The target was sirohydrochlorin cobaltochelatase from Acidobacteriota.

Target sequence: MSVKTAIIVFAHGSSVESANEAVRSVTAAVAQSGGFGLVETAFLELASPDLPEAVARVAGKGAVHVIVAPYFLTLGIHLQRDLPRIIADILRRHPGLRIEVTEPLDGHPALRDIVLDRVKKALEC

Starting minibinder sequence: SEELRKEIEELREDLEFFAEFMEELRRDGSSPAGESAYRYAEQTYEEFREELEALEEKLKEAQ

Predicted structure:
């Protein structure tokens, strides 16, 4: 295994499995389009793996650097405070690991373009 | 303001958590990974301190 950086797409999780599979499809697309060799999907709740398990998986495959990409529009007040605690606990278990967290999706101009595209298609006859 | 007081207390608990985590990392000695974890904890702590100060000011104005 030559890749030292892993990407984890981190979503809320749902009891509706098609929603969880949709997130896994995003992860696969990110891996393919971005050329990332080591990727996982993780869920806050209601689906596996959770974030600690996903990190353990990629660390077990040789990752020394993990980038967590929150697949949330926003983290919300509770997760803004809870996610750093979860990460600190992970770092205690993986002292040789570096973890970075990207911003959630909100504020990215692509979201406006996606919404506009959906609206334009609805307006077509 | 009862909800604001609850947020302040939770944030103080989070600050204590990260203060203890930084202390653990300091005792474990220095390594590249340990330094990275310490910087993460330190940055998180400072962000939470800033948020706490803002919430405390809001509580003061609500009283």
């Amino acid at each position: 295994m030559s890749v030292k950086t892993a990407i984890i797409v981190f979503a809320h999780g749902s009891s509706v499995e098609s929603a969880n599979e949709a997130v896994r499809s995003v992860t696969a697309a990110v891996a393919q389009s971005g050329g990332f060799g080591l990727v996982e999907t993780a869920f806050l709740e209601l689906a596996s793996p959770d974030l600690p398990e996903a990190v353990a998986r990629v660390a077990g495959k040789g990752a020394v650097h993990v980038i967590v990409a929150p697949y949330f529009l926003t983290l919300g007040i509770h997760l803004q405070r809870d996610l750093p605690r979860i990460i600190a606990d992970i770092l205690r278990r993986h002292p040789g690991l570096r973890i970075e967290v990207t911003e959630p999706l909100d504020g990215h101009p692509a979201l406006r373009d996606i919404v506009l595209d959906r609206v334009k298609k609805a307006l077509e006859c | 303001s009862e909800e604001l007081r609850k947020e302040i207390e939770e944030l103080r608990e989070d600050l204590e958590f990260f203060a203890e985590f930084m202390e653990e990392l300091r005792r474990d000695g220095s390594s590249p990974a340990g330094e990275s974890a310490y910087r993460y904890a330190e940055q998180t702590y400072e962000e939470f301190r800033e948020e706490l100060e803002a919430l405390e000011e809001k509580l003061k104005e609500a009283q």

Every structure and every judgment of binding below came from a prediction of the interface, and none from measurement.

## Round 1: p.Glu51Arg

The replacement p.Glu51Arg reversed a charge in the binder's second helix. Glu51 had no assignable contacts, because the starting design could not be placed reliably on the target. Predicted binding was essentially unchanged. The variant's position was equally uncertain, and the starting design remained the baseline.

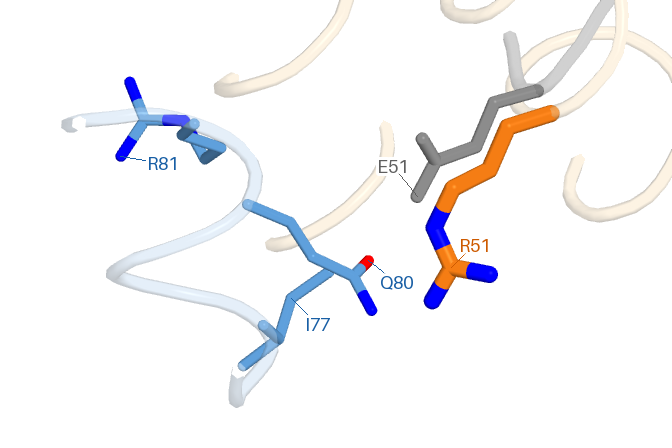
Close-up of p.Glu51Arg, with the old side chain in gray, the new one in orange, and target Ile77, Gln80 and Arg81 in blue. Only one of the repeated predictions is pictured each time, with dashes for its possible hydrogen bonds; the text counts only contacts that most of the models share.

## Round 2: p.Ala33Arg/p.Ala37Val

The pair p.Ala33Arg/p.Ala37Val enlarged an alanine in the binder's loop and another in its second helix, neither with defined contacts. The calculation favored this variant, which became the baseline and had a credible binding position. Arg33 lay against target Leu91, hydrogen-bonded to the backbone of Leu91 and Leu97, and formed a main-chain hydrogen bond with Ile99. Val37 met target Ile87 and Ile99. Polar anchoring beside a hydrophobic contact plausibly settled the complex, although neither replacement was tested alone.

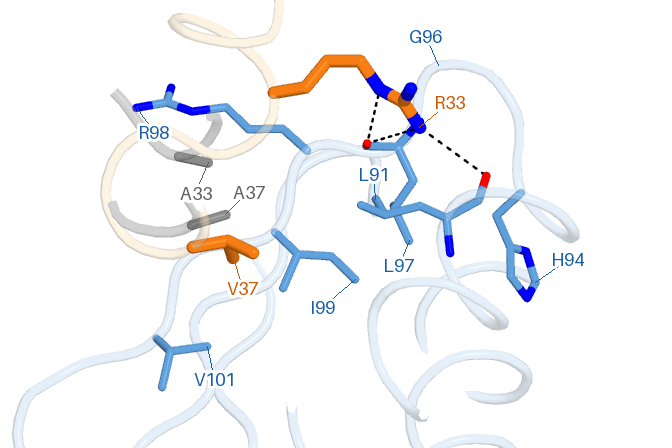
The p.Ala33Arg/p.Ala37Val replacements near target Leu91, Leu97 and Ile99, with the old binder superimposed on the new pose.

## Round 3: p.Phe21Ile

In the first helix, p.Phe21Ile replaced a ring that rested on target Pro84, Ala88 and Leu91. Predicted binding was far weaker, and the baseline was kept. The binder no longer had a dependable placement. Isoleucine is also hydrophobic, but its shorter, branched shape probably could not cover the same stretch of target helix.

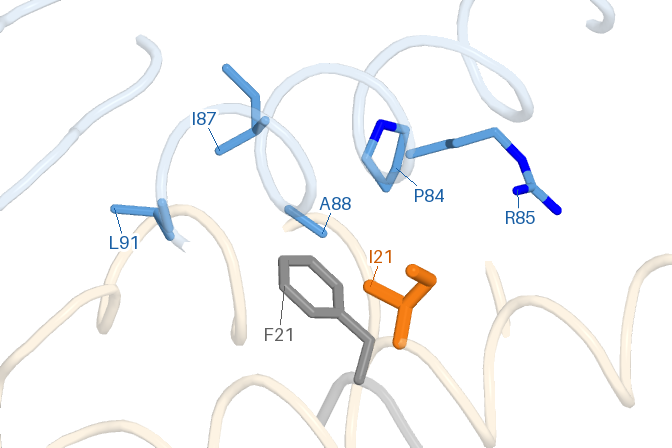
The p.Phe21Ile replacement beside target Pro84, Ala88 and Leu91.

## Round 4: p.Asp28Thr

The replacement p.Asp28Thr altered a residue late in the first helix that made no consistent contact with the target. The variant scored below the baseline and was dropped. Thr28 also stayed clear of the target. Elsewhere, binder Tyr40 gained target Gln80, but Phe21 and Arg33 lost interactions with target Leu91, and Glu24 lost its salt bridge to target Arg92. The effect seemed indirect, perhaps through the shape of the adjoining loop.

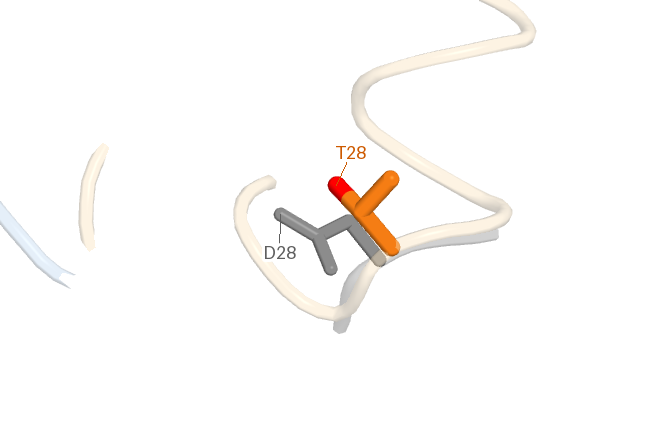
The p.Asp28Thr replacement, with no target residue near enough to be drawn.

## Round 5: p.Gly34Gln

With p.Gly34Gln, a side chain was added at a loop position that had only grazed target Arg98 and Ile99. The result was a better predicted binder and became the baseline. Gln34 leaned on target Leu91 and hydrogen-bonded to the backbone of Leu97 and Ile99. Binder Arg33 gained target Arg98 but lost its bond to Leu91, and Tyr40 left target Leu75. Glutamine's amide, which both donates and accepts hydrogen bonds, probably suited the exposed backbone at the edge of the target strand.

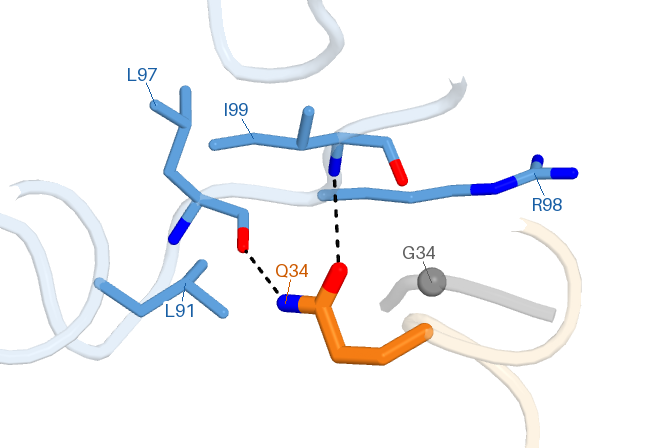
The p.Gly34Gln replacement with target Leu91, Leu97, Arg98 and Ile99.

## Round 6: p.Arg33Glu/p.Gln34Met

Adjacent loop residues changed in p.Arg33Glu/p.Gln34Met. Arg33 had touched and hydrogen-bonded with target Gly96 and Arg98, while Gln34 had touched Leu91 and bonded to the backbone of Leu97 and Ile99. Predicted binding was reduced, so the pair was discarded. Glu33 lay against target His65, Arg98 and Glu100, and Met34 against Leu91, Arg98 and Ile99, but neither kept the hydrogen bonds. Packing apparently did not compensate, though the separate effects were unresolved.

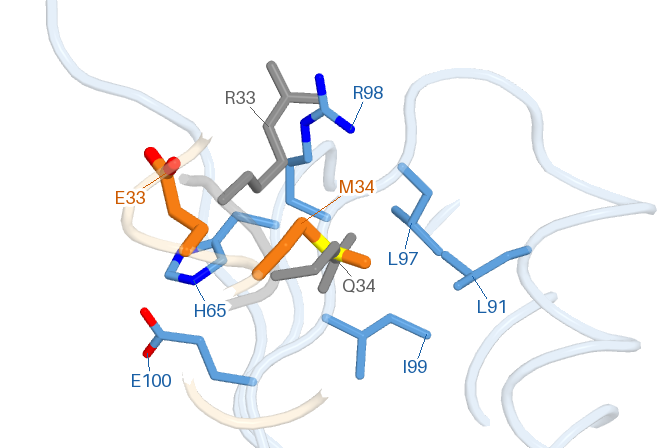
The p.Arg33Glu/p.Gln34Met replacements near target His65, Leu91, Arg98, Ile99 and Glu100, with the old binder superimposed on the new pose.

## Round 7: p.Glu10Gln

The replacement p.Glu10Gln neutralized a first-helix residue in marginal contact with target Arg81. The variant scored above the baseline and took its place. Gln10 settled more fully against Arg81. Closer packing may have helped, but the contacts did not explain why an amide outperformed an acid beside an arginine.

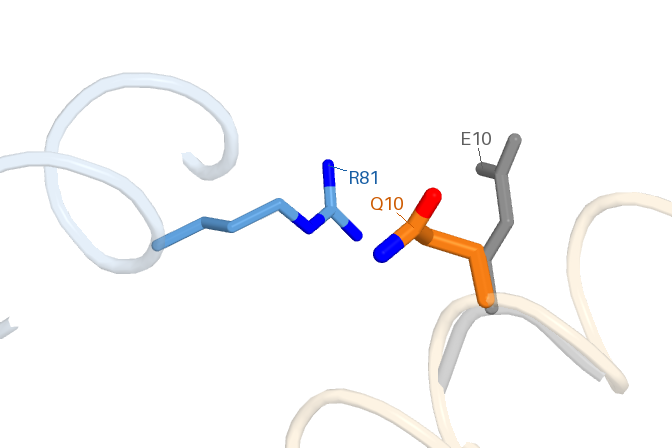
The p.Glu10Gln replacement next to target Arg81.

## Round 8: p.Gln34Val

In p.Gln34Val, the loop residue touching target Leu91 and bonding to the backbone of Leu97 and Ile99 changed on its own. The calculation disfavored it, and Gln34 stayed. Valine kept the Leu91 contact, but its side chain could not form hydrogen bonds. Binder Arg33 took up bonds to Leu97 and Ile99, while Phe17 lost target Ala88. The loop's adjustment seemed insufficient to replace the amide.

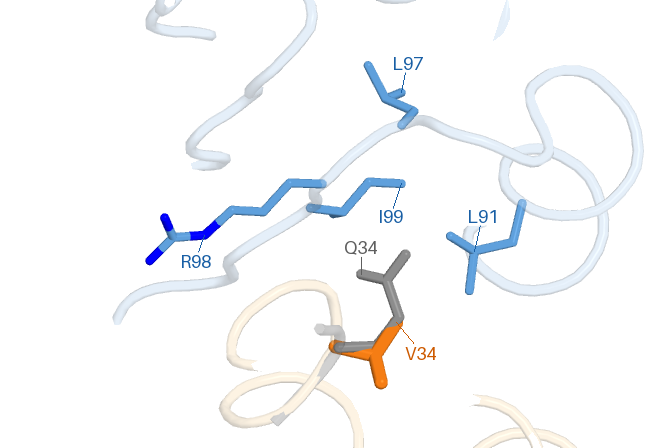
The p.Gln34Val replacement with target Leu91, Leu97, Arg98 and Ile99.

## Round 9: p.Phe48Ser

The replacement p.Phe48Ser removed a second-helix ring that covered target Ile77, Gln80 and Arg81. This gave a poorer predicted binder, which was not retained. Ser48 only brushed Arg81. Binder Leu11 and Phe18 gained contact with that arginine, whereas Gln10 and Asp14 lost it, along with the Asp14 salt bridge. The ring probably both covered nonpolar surface and helped hold Arg81 toward its polar partners.

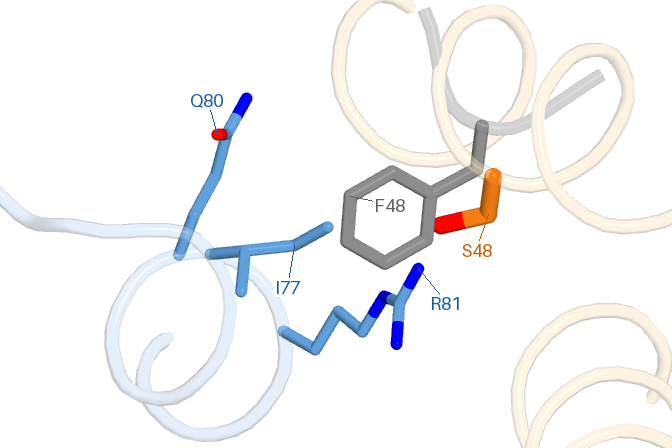
The p.Phe48Ser replacement opposite target Ile77, Gln80 and Arg81.

## Round 10: p.Phe21Ala

With p.Phe21Ala, the ring then touching target Ala88 and Leu91 was cut back to a methyl group. The variant scored far below the baseline and was set aside. As with isoleucine, no trustworthy binding position was found, suggesting that docking depended on a broad hydrophobic side chain here.

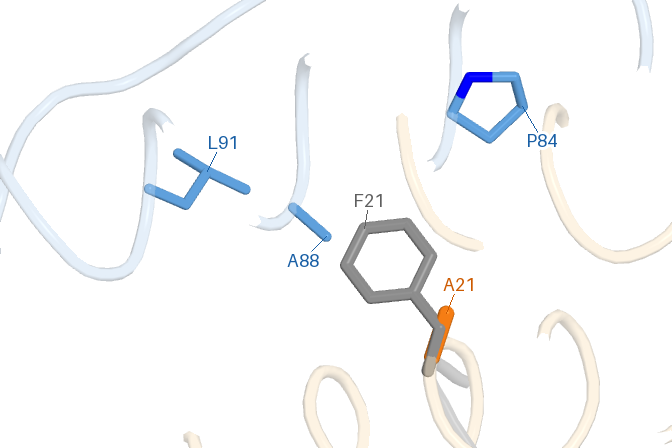
The p.Phe21Ala replacement near target Pro84, Ala88 and Leu91, with the variant superimposed on the earlier design's pose.

## Round 11: p.Ala41Val

The replacement p.Ala41Val enlarged a second-helix residue that had no persistent target contact. Predicted binding was improved, and the variant became the baseline. Val41 made only light contact with target Pro84, while binder Phe21 gained target Ile87 and Phe17 lost Ala88. The added bulk may have acted mainly by adjusting the neighboring hydrophobic side chains.

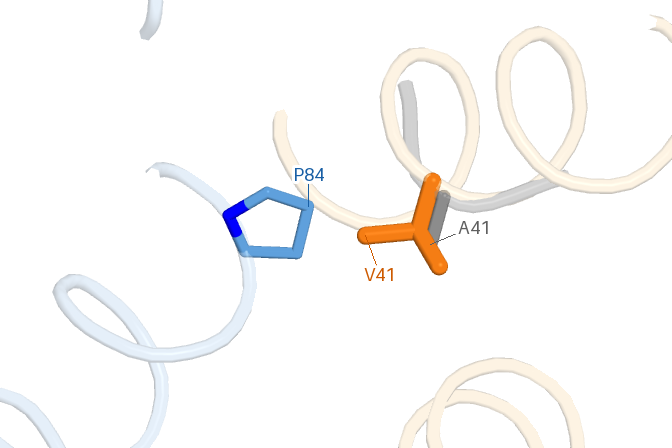
The p.Ala41Val replacement beside target Pro84.

## Round 12: p.Gln10Ala/p.Phe21Ile

The pair p.Gln10Ala/p.Phe21Ile changed the residue against target Arg81 and the ring spanning Ile87, Ala88 and Leu91. It was strongly disfavored by the calculation, and the baseline stood. Ala10 lost hold of the target, and Ile21 touched only Pro84 and Ala88. Binder Arg33 and Ser36 also lost hydrogen bonds to the target strand. Round 3 made the missing ring a likely cause, although the share due to Ala10 was unknown.

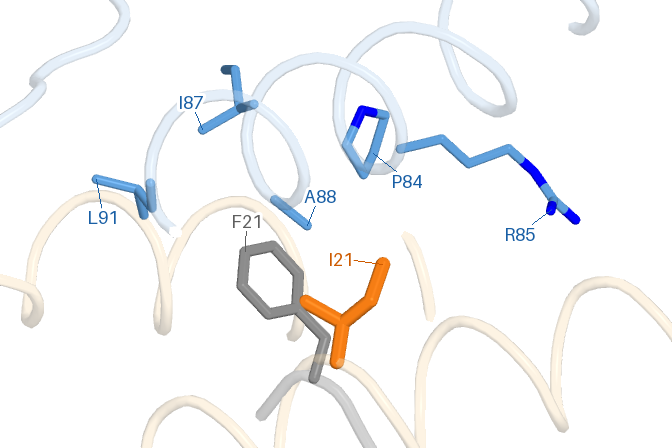
The p.Phe21Ile replacement from this pair, with target Pro84, Ile87, Ala88 and Leu91.

## Round 13: p.Thr44Ile

In the second helix, p.Thr44Ile made a residue touching target Gln80 more hydrophobic. Predicted binding stayed about level, and Thr44 was kept. Ile44 reached both Gln80 and Pro84, and binder Tyr40 exchanged target Pro84 for Val101. Binder Arg33 and Ser36, however, lost hydrogen bonds to target Arg98 and Val101, so gains and losses may have canceled.

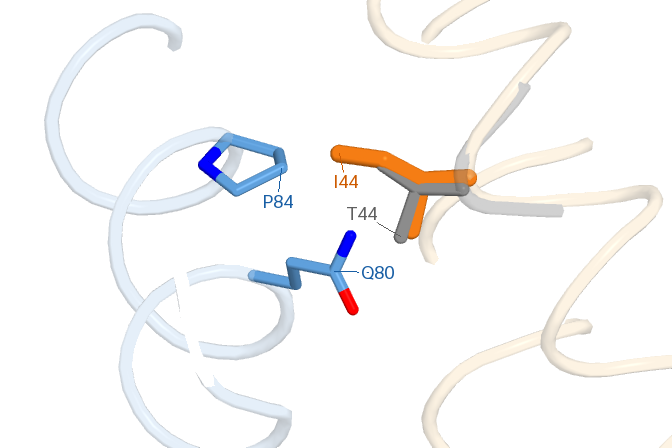
The p.Thr44Ile replacement with target Gln80 and Pro84.

## Round 14: p.Leu11Phe/p.Tyr40Phe

The pair p.Leu11Phe/p.Tyr40Phe placed a phenylalanine in each helix. Leu11 had scarcely reached target Arg81, and Tyr40 had lain against Leu75, Leu83 and Pro84. Predicted binding was stronger, and both replacements entered the baseline. Phe11 met target Ile77, while Phe40 kept the tyrosine's partners and added Ile87. A larger side chain at 11 and the loss of a hydroxyl in nonpolar surroundings at 40 were both plausible benefits, but neither was isolated.

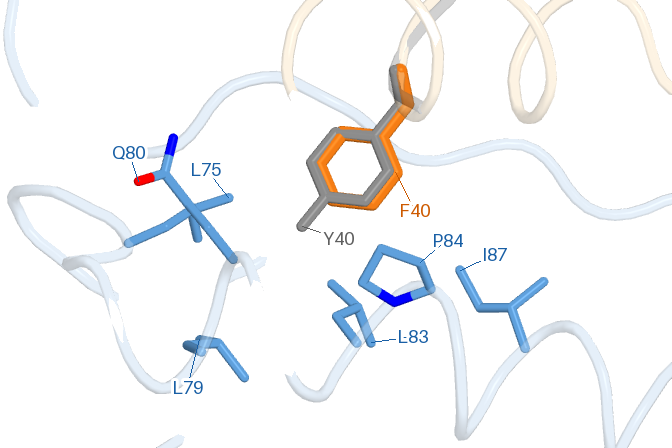
The p.Tyr40Phe replacement from this pair, among target Leu75, Leu83, Pro84 and Ile87.

## Round 15: p.Glu47His

The replacement p.Glu47His changed a second-helix residue that hydrogen-bonded to target Gln80. The variant scored about the same as the baseline and was not adopted. His47 lost the bond and merely skimmed Ile77 and Gln80, suggesting that this hydrogen bond contributed little.

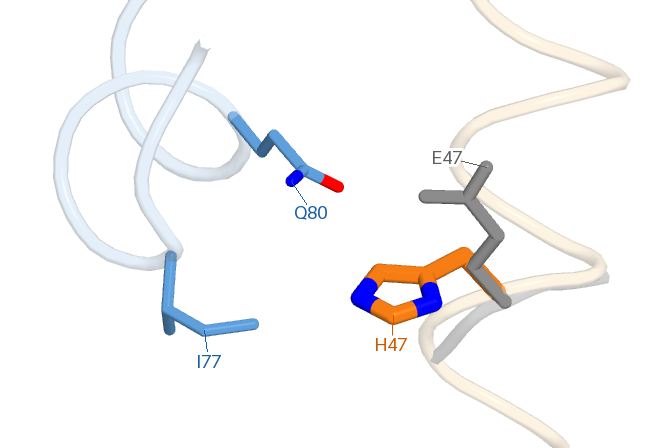
The p.Glu47His replacement near target Ile77 and Gln80.

## Round 16: p.Gln43Lys

With p.Gln43Lys, a positive charge was added at a second-helix position lacking any regular target contact. Predicted binding was effectively unchanged, and so was the baseline. Lys43 likewise found no lasting partner on the target, which probably explained the indifference.

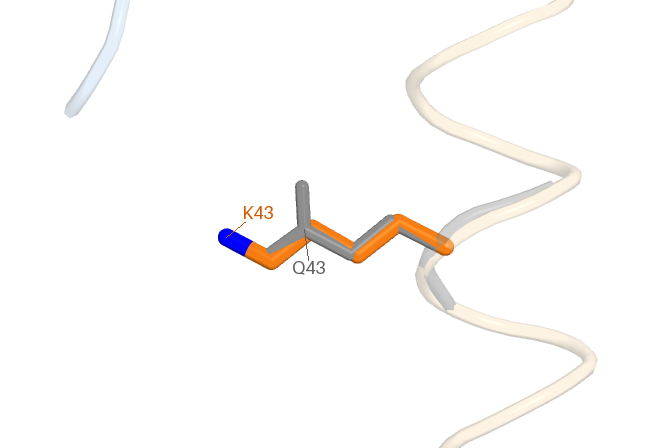
The p.Gln43Lys replacement, with no target residue within drawing range.

## Round 17: p.Phe21Ile/p.Gln34Trp

In p.Phe21Ile/p.Gln34Trp, both original residues touched target Leu91. Phe21 also covered Pro84, Ile87 and Ala88, and Gln34 bonded to the backbone of Leu97 and Ile99. The variant was a much poorer predicted binder and was abandoned. Ile21 retained only Pro84, and Trp34 made no stable contact. Binder Val37 gained target Leu91 and Arg33 bonded to Leu97, but Phe17 and Ser36 lost interactions. Both replacements may have contributed, as each removed a side chain favored earlier.

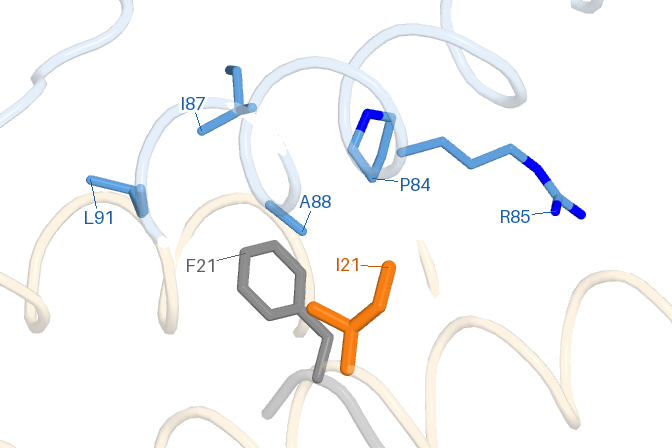
The p.Phe21Ile replacement from this pair, facing target Pro84, Ile87, Ala88 and Leu91.

## Round 18: p.Gln34Glu/p.Ser36Asn

The pair p.Gln34Glu/p.Ser36Asn altered the glutamine engaging target Leu91, Leu97 and Ile99, and a serine that touched Glu100 and hydrogen-bonded to the backbone of Val101. The calculation disfavored it, leaving the baseline in place. Asn36 preserved the serine's interactions, whereas Glu34 disengaged from the target. This pointed to position 34, without proving it, since a carboxylate cannot donate a hydrogen bond to a backbone carbonyl.

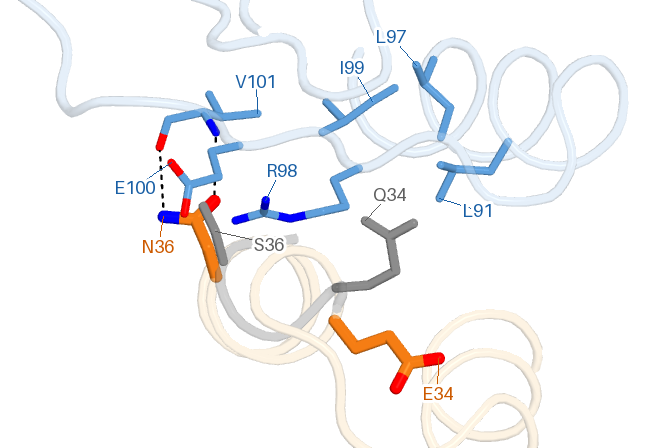
The p.Gln34Glu/p.Ser36Asn replacements alongside target Leu91 and Leu97 through Val101.

## The resulting design and the target's preferences

The best design emerged in round 14 and carried p.Glu10Gln/p.Leu11Phe/p.Ala33Arg/p.Gly34Gln/p.Ala37Val/p.Tyr40Phe/p.Ala41Val. It was a far better predicted binder than the starting design, with a confidently modeled interface.

Final sequence: SEELRKEIEQFREDLEFFAEFMEELRRDGSSPRQESVYRFVEQTYEEFREELEALEEKLKEAQ

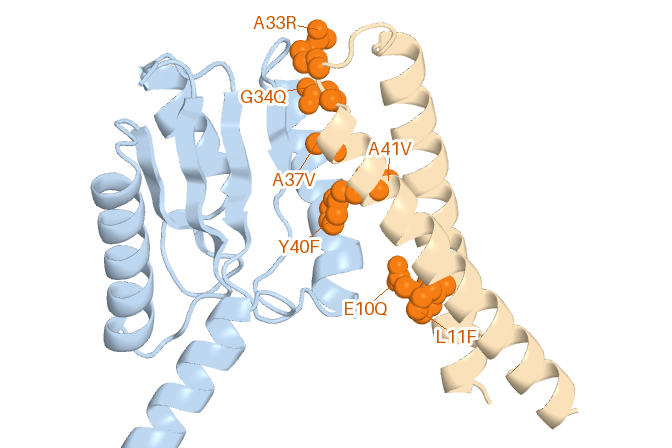
The whole final complex, with the target in pale blue, the binder in pale orange, and side chains differing from the start as orange spheres.

The predictions favored broad hydrophobic coverage of the target surface from Leu75 to Leu91. Binder Phe21, across Pro84, Ile87, Ala88 and Leu91, was the most sensitive position tested, and Phe48 mattered over Ile77, Gln80 and Arg81. Phe11, Phe17, Phe18 and Phe40 extended this aromatic face, supported by Val37 and Val41. At its polar margin, neutral Gln10 was preferred against target Arg81, and Asp14 formed salt bridges to Arg81 and Arg85.

Along the target strand, the predictions favored hydrogen bonds to the backbone, from binder Gln34 to Leu97 and Ile99 and from Ser36 to Val101, with Arg33 resting against Arg98. Binder positions 43, 44 and 47 tolerated the replacements tried. The changes to avoid, by the same calculations, were shrinking the rings at 21 or 48, exchanging the amide at 34 for a hydrophobic or probably an acidic side chain, and replacing Asp28 with threonine, even though that residue lay outside the interface.